Q: The target is a LytR/AlgR family response regulator transcription factor from *Saccharicrinis fermentans*, perhaps only one domain of it, and the binder is a nanobody. Both are numbered sequentially along the chains shown.
Target: MNTEKVLLKNETCIKQVRYSDITHISICGDCSTFMLNDTSSFSLSKSLNEISKKLPDYFIRVNRNYIINSEHIQEFRYKSRKITLEGNITFTVSHRNLKLVKDTLSAISFNL
Starting binder: EVQLVESGGGLVQAGGSLRLSCVASGITLSNSLIAWYRQPPGNERDWVATIYGSKIRYADSVKGRFTVSRDNAKNTLYLQMNSLEPEDTATYYCWDNTNQIWGQGTLVTVSS

A model of the two together, with the target as the first chain:
Amino acid sequence: MNTEKVLLKNETCIKQVRYSDITHISICGDCSTFMLNDTSSFSLSKSLNEISKKLPDYFIRVNRNYIINSEHIQEFRYKSRKITLEGNITFTVSHRNLKLVKDTLSAISFNL
Amino acid sequence: EVQLVESGGGLVQAGGSLRLSCVASGITLSNSLIAWYRQPPGNERDWVATIYGSKIRYADSVKGRFTVSRDNAKNTLYLQMNSLEPEDTATYYCWDNTNQIWGQGTLVTVSS
């Protein structure tokens, strides 16, 4: 059974969040920022590489700058190369990365 | 420095077998989502198989013929290819989603 929660810690704050509350994680300078579905965020001084190692396998790196929670995906439109997450959050996948992102999402989930 | 190096490619007769290796340095393979891709001459890269933790998924075209395994002590991923056909001719690459990096590739040629 997977744990439902993760403890986020930086120099000023400890915050417990559910994995399901995290929409995506982005690079912000030397930090990484967790974006939550309540529009709040939490930044900590770990790289996306370090963070990715500790996340459930449905958190997918889509490029150097972003990890997305694939369980928040509402739509992935191939022609426009847009991924839409819950809360109207959109990402544009580069033409070069489109097939790779499609393959990766398909490989970790047997859904359409 | 993070690096993936494929080896084991070569010329093989149809119906034959080959084992490819992907040796990683600068990362720990057991913690990464790693995939095998192949690029037939003049074509785009096609997904072959993905491993993350204990989960392995295969493309339909190789299922039953190809097997992925990992040796954590050697930090090496293997692709055992059996019952090879001319359509399996391609340069084979390993891909690390966590670090967003490709190997250099190893050429497999299957003659009829």
How does the starting design sit?

A: The structures and the effects discussed here are all computed, none measured, so read every statement about binding as a prediction. In the model, the binder lies across target helices, a neighboring strand and nearby loops. In CDR3, W95 rests against the target's L100, N97 and Q100 meet R61, and T98 touches S52. In CDR2, T50 and R57 sit against A107, and Y52 against D57. L33 in CDR1 contacts T104. The framework helps too: Y37 and W47 reach the helix around D103, while R45 and D46 engage K99. This design is the first incumbent.

Q: Take S32K in CDR1, R57K in CDR2 and N97H in CDR3, all together. What happens?

A: The predicted effect is strongly negative, and the incumbent stays. S32 has no steady target contact to lose, but R57 touches A107, and N97's side chain hydrogen-bonds to the backbone of R61. The variant gives no reliable placement, so its new contacts can't be read. Swapping asparagine's small amide for a histidine ring may disturb the R61 contact, but three mutations together can't show which one matters.

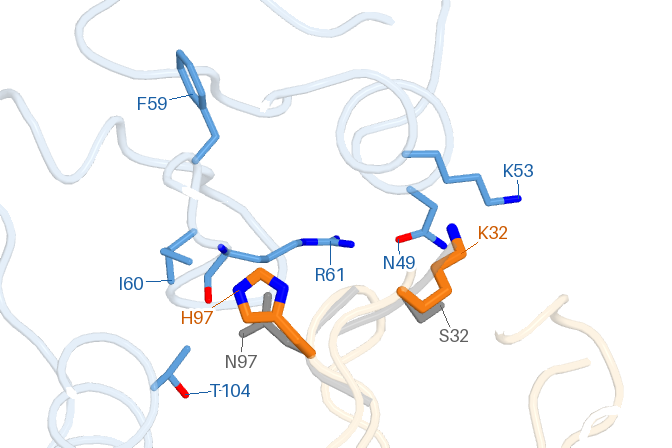
S32K and N97H, new side chains orange and old ones gray, with the variant laid onto the earlier design's pose near target residues N49, K53, F59, I60, R61 and T104 in blue. Here and below, any dashes link polar atoms that lie close in one sampled model; the text goes by what most predictions agree on, which may be fewer bonds.

Q: What about N31E, a single mutation in CDR1?

A: Strongly negative, by prediction, so the incumbent is unchanged. N31 makes no steady contact with the target, and the model finds no dependable position for the E31 variant. The mutation adds a negative charge, but the known contacts don't explain so large a drop.

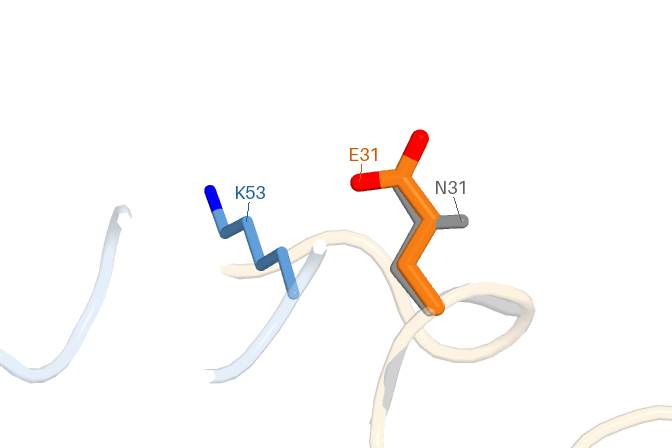
N31E, with the variant laid onto the earlier design's pose, near target residue K53.

Q: Now N31P and L33I in CDR1, combined with T50R in CDR2?

A: Again the predicted effect is strongly negative, and the variant is dropped. In the incumbent, L33 lies against the target's T104 and T50 against A107, while N31 has no steady contact. The variant's own interface is too uncertain to describe. A charged arginine may suit the nonpolar A107 poorly, though the loss can't be assigned to any one of the three.

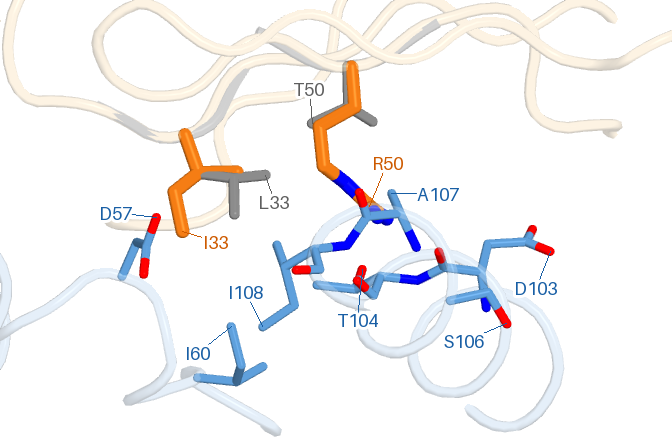
L33I and T50R, with the variant laid onto the earlier design's pose, near target residues D57, I60, D103, T104, S106, A107 and I108.

Q: And T50D by itself?

A: This one is negative in the predictions, though not as severely, and the incumbent holds. Here position 50 is tested alone. Threonine is small and uncharged where it meets A107; aspartate brings a charge that a plain alanine surface can't pair with, which is a likely reason for the loss. No trustworthy pose emerges for D50.

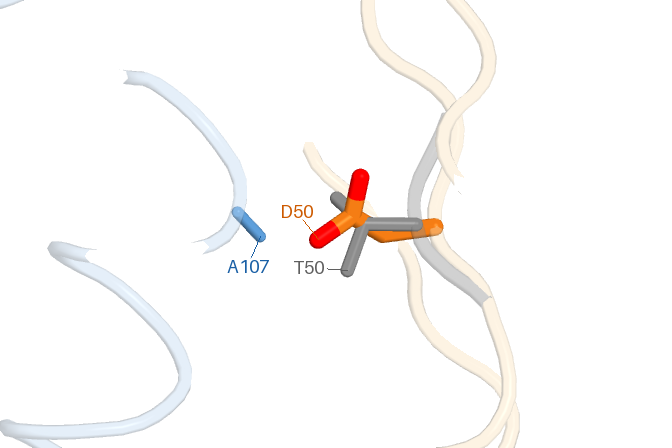
T50D, with the variant laid onto the earlier design's pose, near target residue A107.

Q: How does R57S in CDR2 do?

A: Its predicted effect is strongly negative; the incumbent remains. R57 reaches the target's A107 with a long side chain. Serine is much shorter and probably can't cover the same surface, although the variant's placement is too unsure to confirm that.

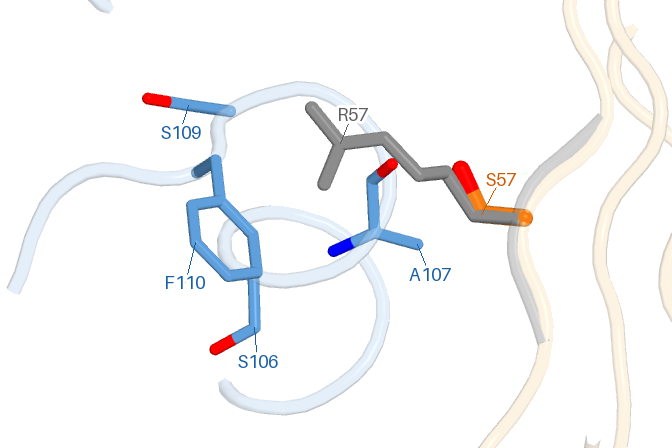
R57S, with the variant laid onto the earlier design's pose, near target residues S106, A107, S109 and F110.

Q: What does S32K do without any companions?

A: The predicted effect is strongly positive, and this variant becomes the new incumbent. S32 had no steady partner. K32's side chain hydrogen-bonds to the backbone of the target's S52, K53 and L55, and also lies against K53. Lysine's length probably lets it reach a stretch of backbone that serine can't. It also suggests that the earlier triple variant failed because of R57K, N97H or the combination, not S32K alone.

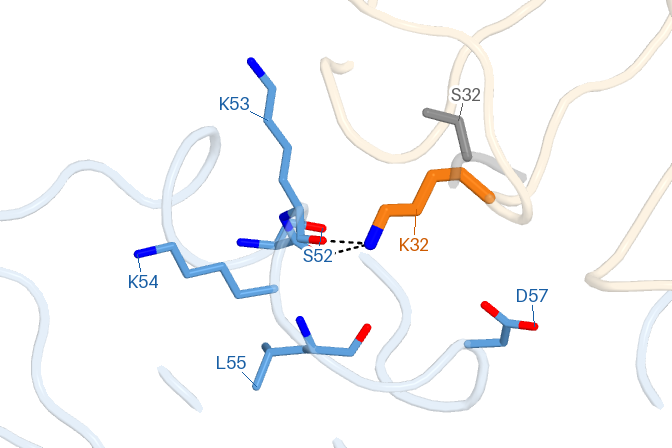
S32K, with the old binder laid onto the new pose, near target residues S52, K53, K54, L55 and D57.

Q: With K32 in place, how about R57V?

A: Strongly negative in prediction, so K32 stays with R57. The arginine still contacts A107. Valine, like serine, is shorter, and losing reach is again a plausible cause. The model doesn't settle on a position for this variant.

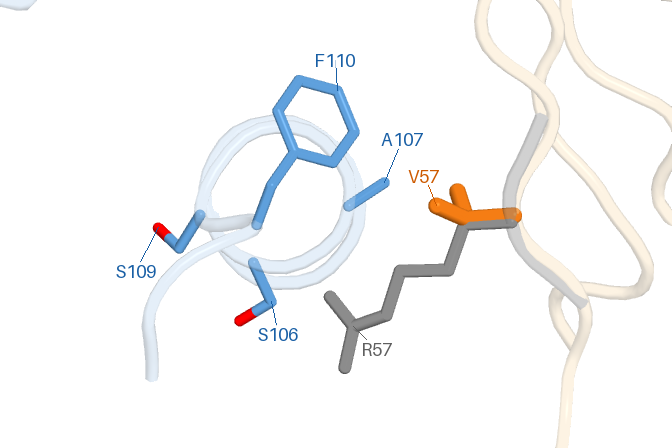
R57V, with the variant laid onto the earlier design's pose, near target residues S106, A107, S109 and F110.

Q: N97D in CDR3?

A: The incumbent survives this one as well: the predicted effect is strongly negative. N97's side chain hydrogen-bonds to the backbone of R61 and rests against that residue. Aspartate is similar in size but replaces the neutral amide with a negative charge. The amide itself seems to matter here, and any attraction to R61's positive charge apparently doesn't compensate. The variant's contacts can't be read with confidence.

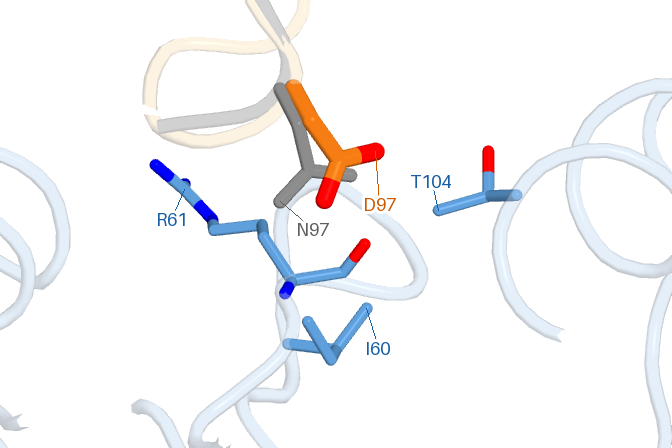
N97D, with the variant laid onto the earlier design's pose, near target residues I60, R61 and T104.

Q: What if K32 becomes glutamine, K32Q?

A: A strongly negative effect is predicted, and K32 is kept. Glutamine can still hydrogen-bond, but it is shorter than lysine, so it may not reach the S52, K53 and L55 backbone as well. With no dependable pose for Q32, that remains an inference.

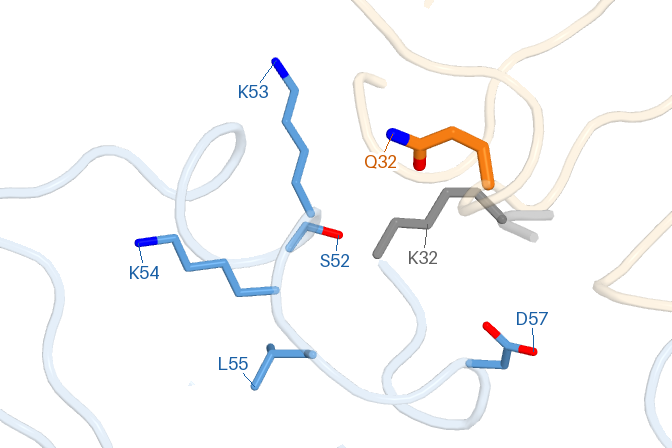
K32Q, with the variant laid onto the earlier design's pose, near target residues S52, K53, K54, L55 and D57.

Q: Next, G53S and R57V in CDR2, together with N99Q in CDR3?

A: Positive, according to the predictions, and all three mutations enter the new incumbent. G53 only grazed D57, whereas S53 hydrogen-bonds to it through both backbone and side chain. N99 made slight contact with N49 and K53; Q99's side chain now hydrogen-bonds to S52 and to the backbone of N49. V57 touches A107 and N111 only lightly, and K32 gives up its bonds to the S52 and L55 backbone while keeping the one to K53. Since R57V alone was strongly negative, the new polar contacts probably offset its cost, but G53S and N99Q aren't separated.

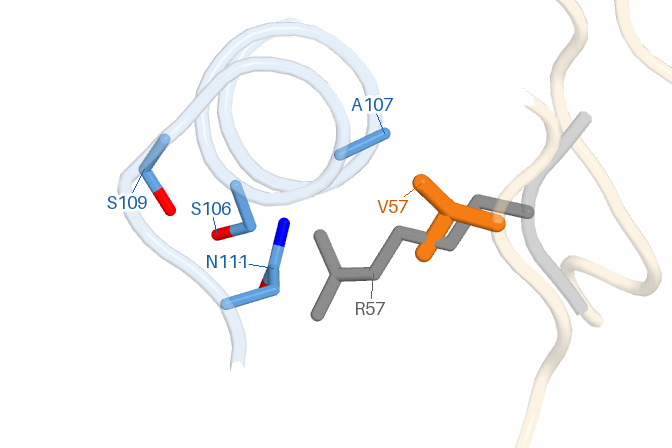
R57V, near target residues S106, A107, S109 and N111.

Q: K55R, also in CDR2?

A: The predicted effect is neutral, and the incumbent keeps K55. Neither lysine nor arginine has a steady target contact here, and both are positively charged, so little change is unsurprising.

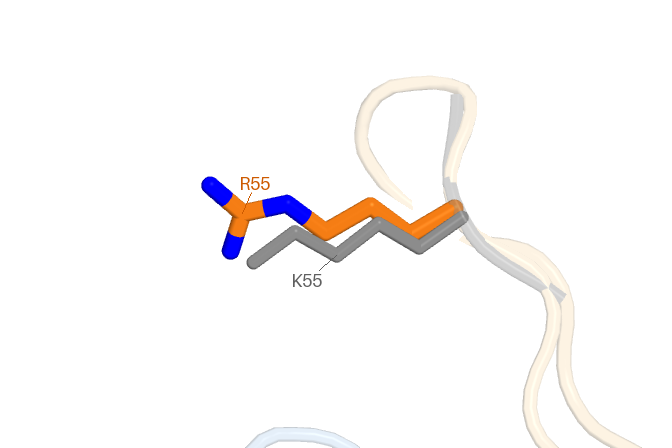
K55R, with no target residue close enough to be drawn.

Q: T98S in CDR3?

A: Positive by prediction, so S98 joins the incumbent. Both residues hydrogen-bond through their backbone to the target's S52 and R61, and both lie against S52. Serine is threonine without a methyl group, but the listed contacts are identical and don't explain the gain.

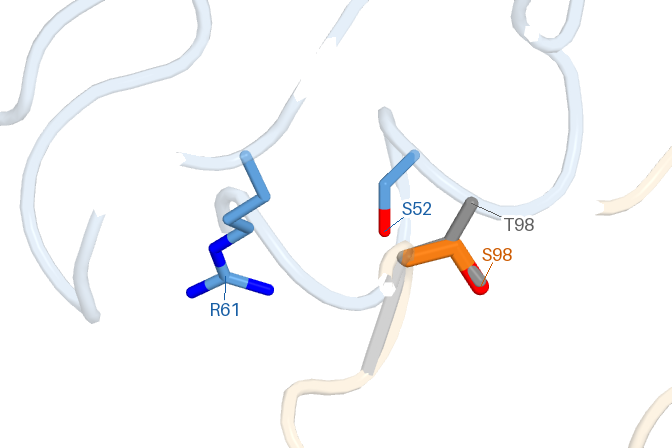
T98S, near target residues S52 and R61.

Q: Then S54D and V57R in CDR2, with N97H in CDR3?

A: The predicted effect is strongly negative, leaving the incumbent as it was. S54 has no steady contact and V57 only a light one, whereas N97 holds R61. Losing the asparagine amide is a reasonable suspect, but the three mutations can't be told apart, and the variant has no reliable pose.

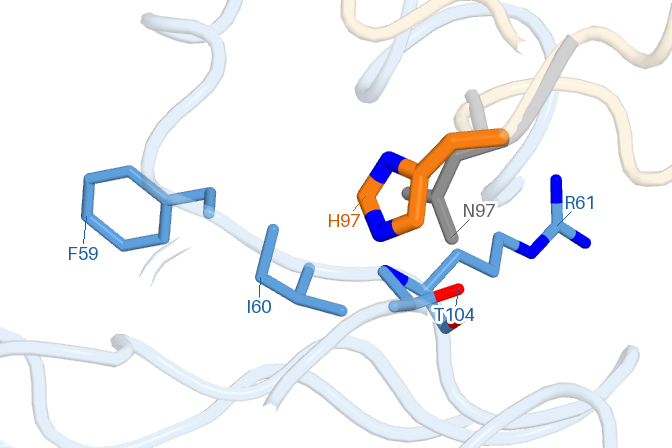
N97H, with the variant laid onto the earlier design's pose, near target residues F59, I60, R61 and T104.

Q: And Y52R in CDR2, alongside N97H and Q100E in CDR3?

A: Strongly negative again, in prediction, and none of the three is adopted. In the incumbent, Y52's side chain lies against I108 and hydrogen-bonds to its backbone, while N97 and Q100 both hold R61. Arginine lacks tyrosine's aromatic ring, which may weaken the I108 contact. The variant's placement is uncertain, and the blame can't be divided from this result alone.

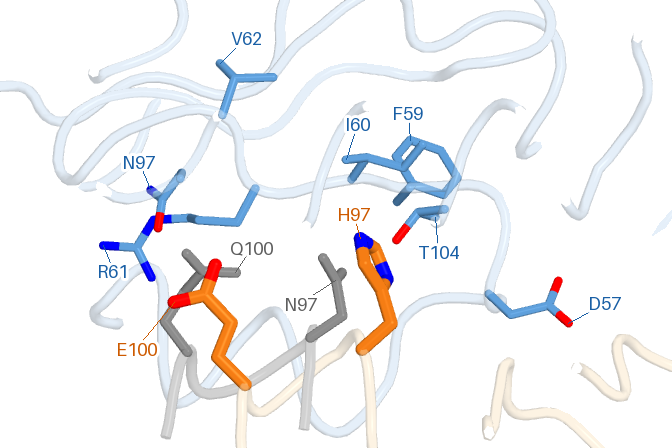
N97H and Q100E, near target residues D57, F59, I60, R61, V62, N97 and T104.

Q: What about Q100E alone?

A: No real change is predicted, so Q100 stays. Glutamate forms a salt bridge with R61 and a side-chain hydrogen bond to the backbone of R64, replacing glutamine's bond to the R61 backbone. Elsewhere, Y52 gains contact with D57, but Q99 loses its hydrogen bond to S52. These gains and losses may roughly cancel. The preceding triple variant's drop therefore more likely involves Y52R, N97H or the combination.

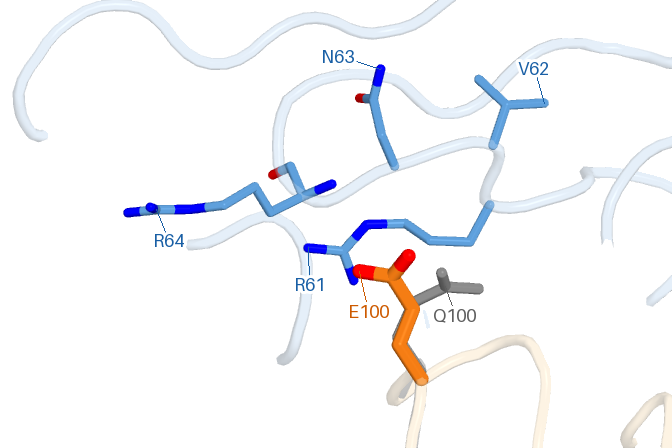
Q100E, near target residues R61, V62, N63 and R64.

Q: Is K32Y any different from the incumbent?

A: Yes, its predicted effect is negative, and K32 remains. Tyrosine keeps the side-chain hydrogen bond to the K53 backbone and the contact with K53, and Y52 gains contact with D57. However, the binder's I27 loses its own contact with K53, perhaps because the bulky ring crowds it.

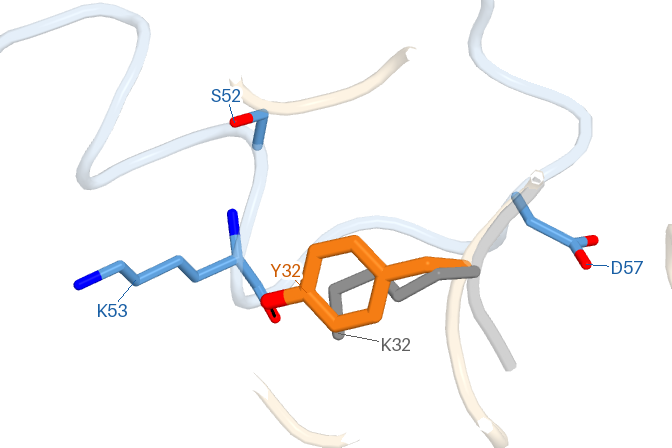
K32Y, near target residues S52, K53 and D57.

Q: L33I as a single mutation?

A: The prediction is strongly negative, and L33 is retained. Leucine sits against T104. With isoleucine, the binder takes up a different pose, in which I33 hydrogen-bonds through its backbone to D57 and lies against Y58 and I108. The two side chains are equally greasy, so the difference in shape may be what matters.

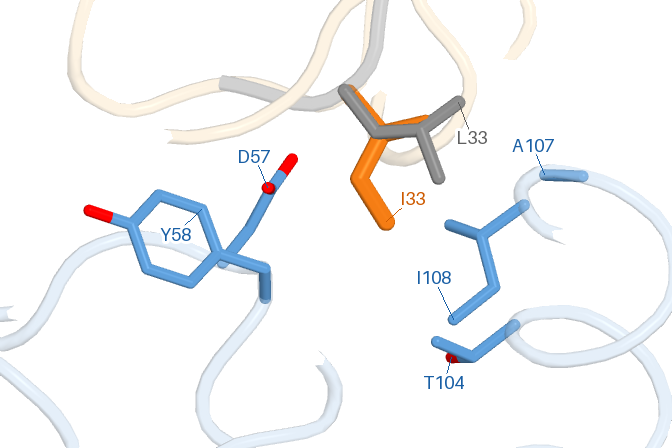
L33I, with the old binder laid onto the new pose, near target residues D57, Y58, T104, A107 and I108.

Q: And N31E on the present incumbent?

A: Here the predicted effect is neutral, so N31 stays. N31 lightly touches D57; E31 lightly touches D57 and L55. The same mutation was strongly negative on the starting design, so its effect depends on the surrounding sequence, and the contacts don't show why.

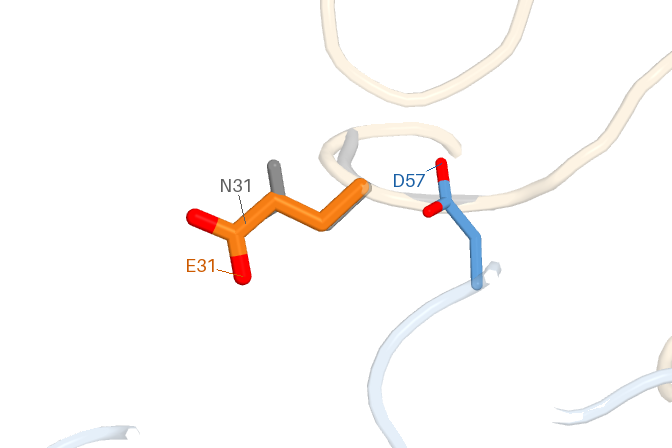
N31E, near target residue D57.

Q: Which design comes out best overall?

A: The T98S variant, which carries S32K, G53S, R57V, T98S and N99Q. Its predicted improvement over the start is large, and its modeled interface is confident. Whether it really binds is unknown.
Final binder: EVQLVESGGGLVQAGGSLRLSCVASGITLSNKLIAWYRQPPGNERDWVATIYSSKIVYADSVKGRFTVSRDNAKNTLYLQMNSLEPEDTATYYCWDNSQQIWGQGTLVTVSS

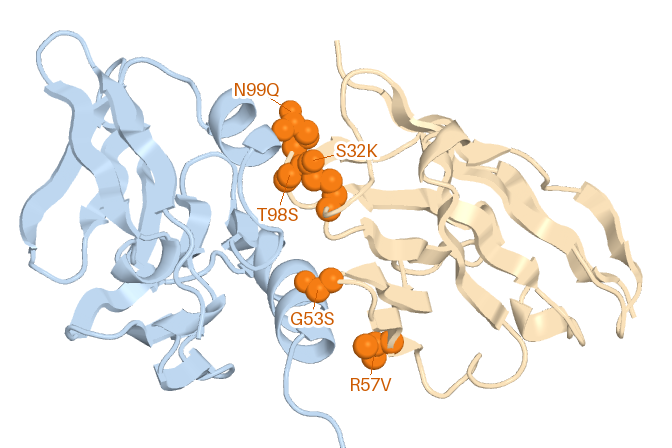
The whole final complex, target pale blue and binder pale orange, with the side chains that differ from the start as orange spheres.

Q: So what does this target want from a binder?

A: The predictions favor a long lysine at position 32, reaching the backbone around K53; glutamine and tyrosine both fare worse. They favor leucine at 33 against T104, and a small, uncharged residue at 50 beside A107, where aspartate is unfavorable. Asparagine at 97 looks important for holding R61: aspartate fails alone, and histidine appears only in failing combinations, so the case against it is less certain. At 100, glutamine and glutamate are about equally good.

Serine at 53 and glutamine at 99 add polar contacts with D57, S52 and N49, but their benefit is known only as a set with V57. Without those partners, shortening R57 is unfavorable. Serine is preferred at 98 for reasons the contacts don't reveal. Tyrosine at 52 has a good modeled contact with I108, though its replacement was tested only in company. W95, W47 and Y37 supply aromatic surface against the L100 to D103 helix, but they were never varied, so their importance is inferred from contacts alone.

What to avoid, on these predictions, is a charge against A107, the loss of the amide facing R61, and the assumption that a mutation keeps its effect when its neighbors change.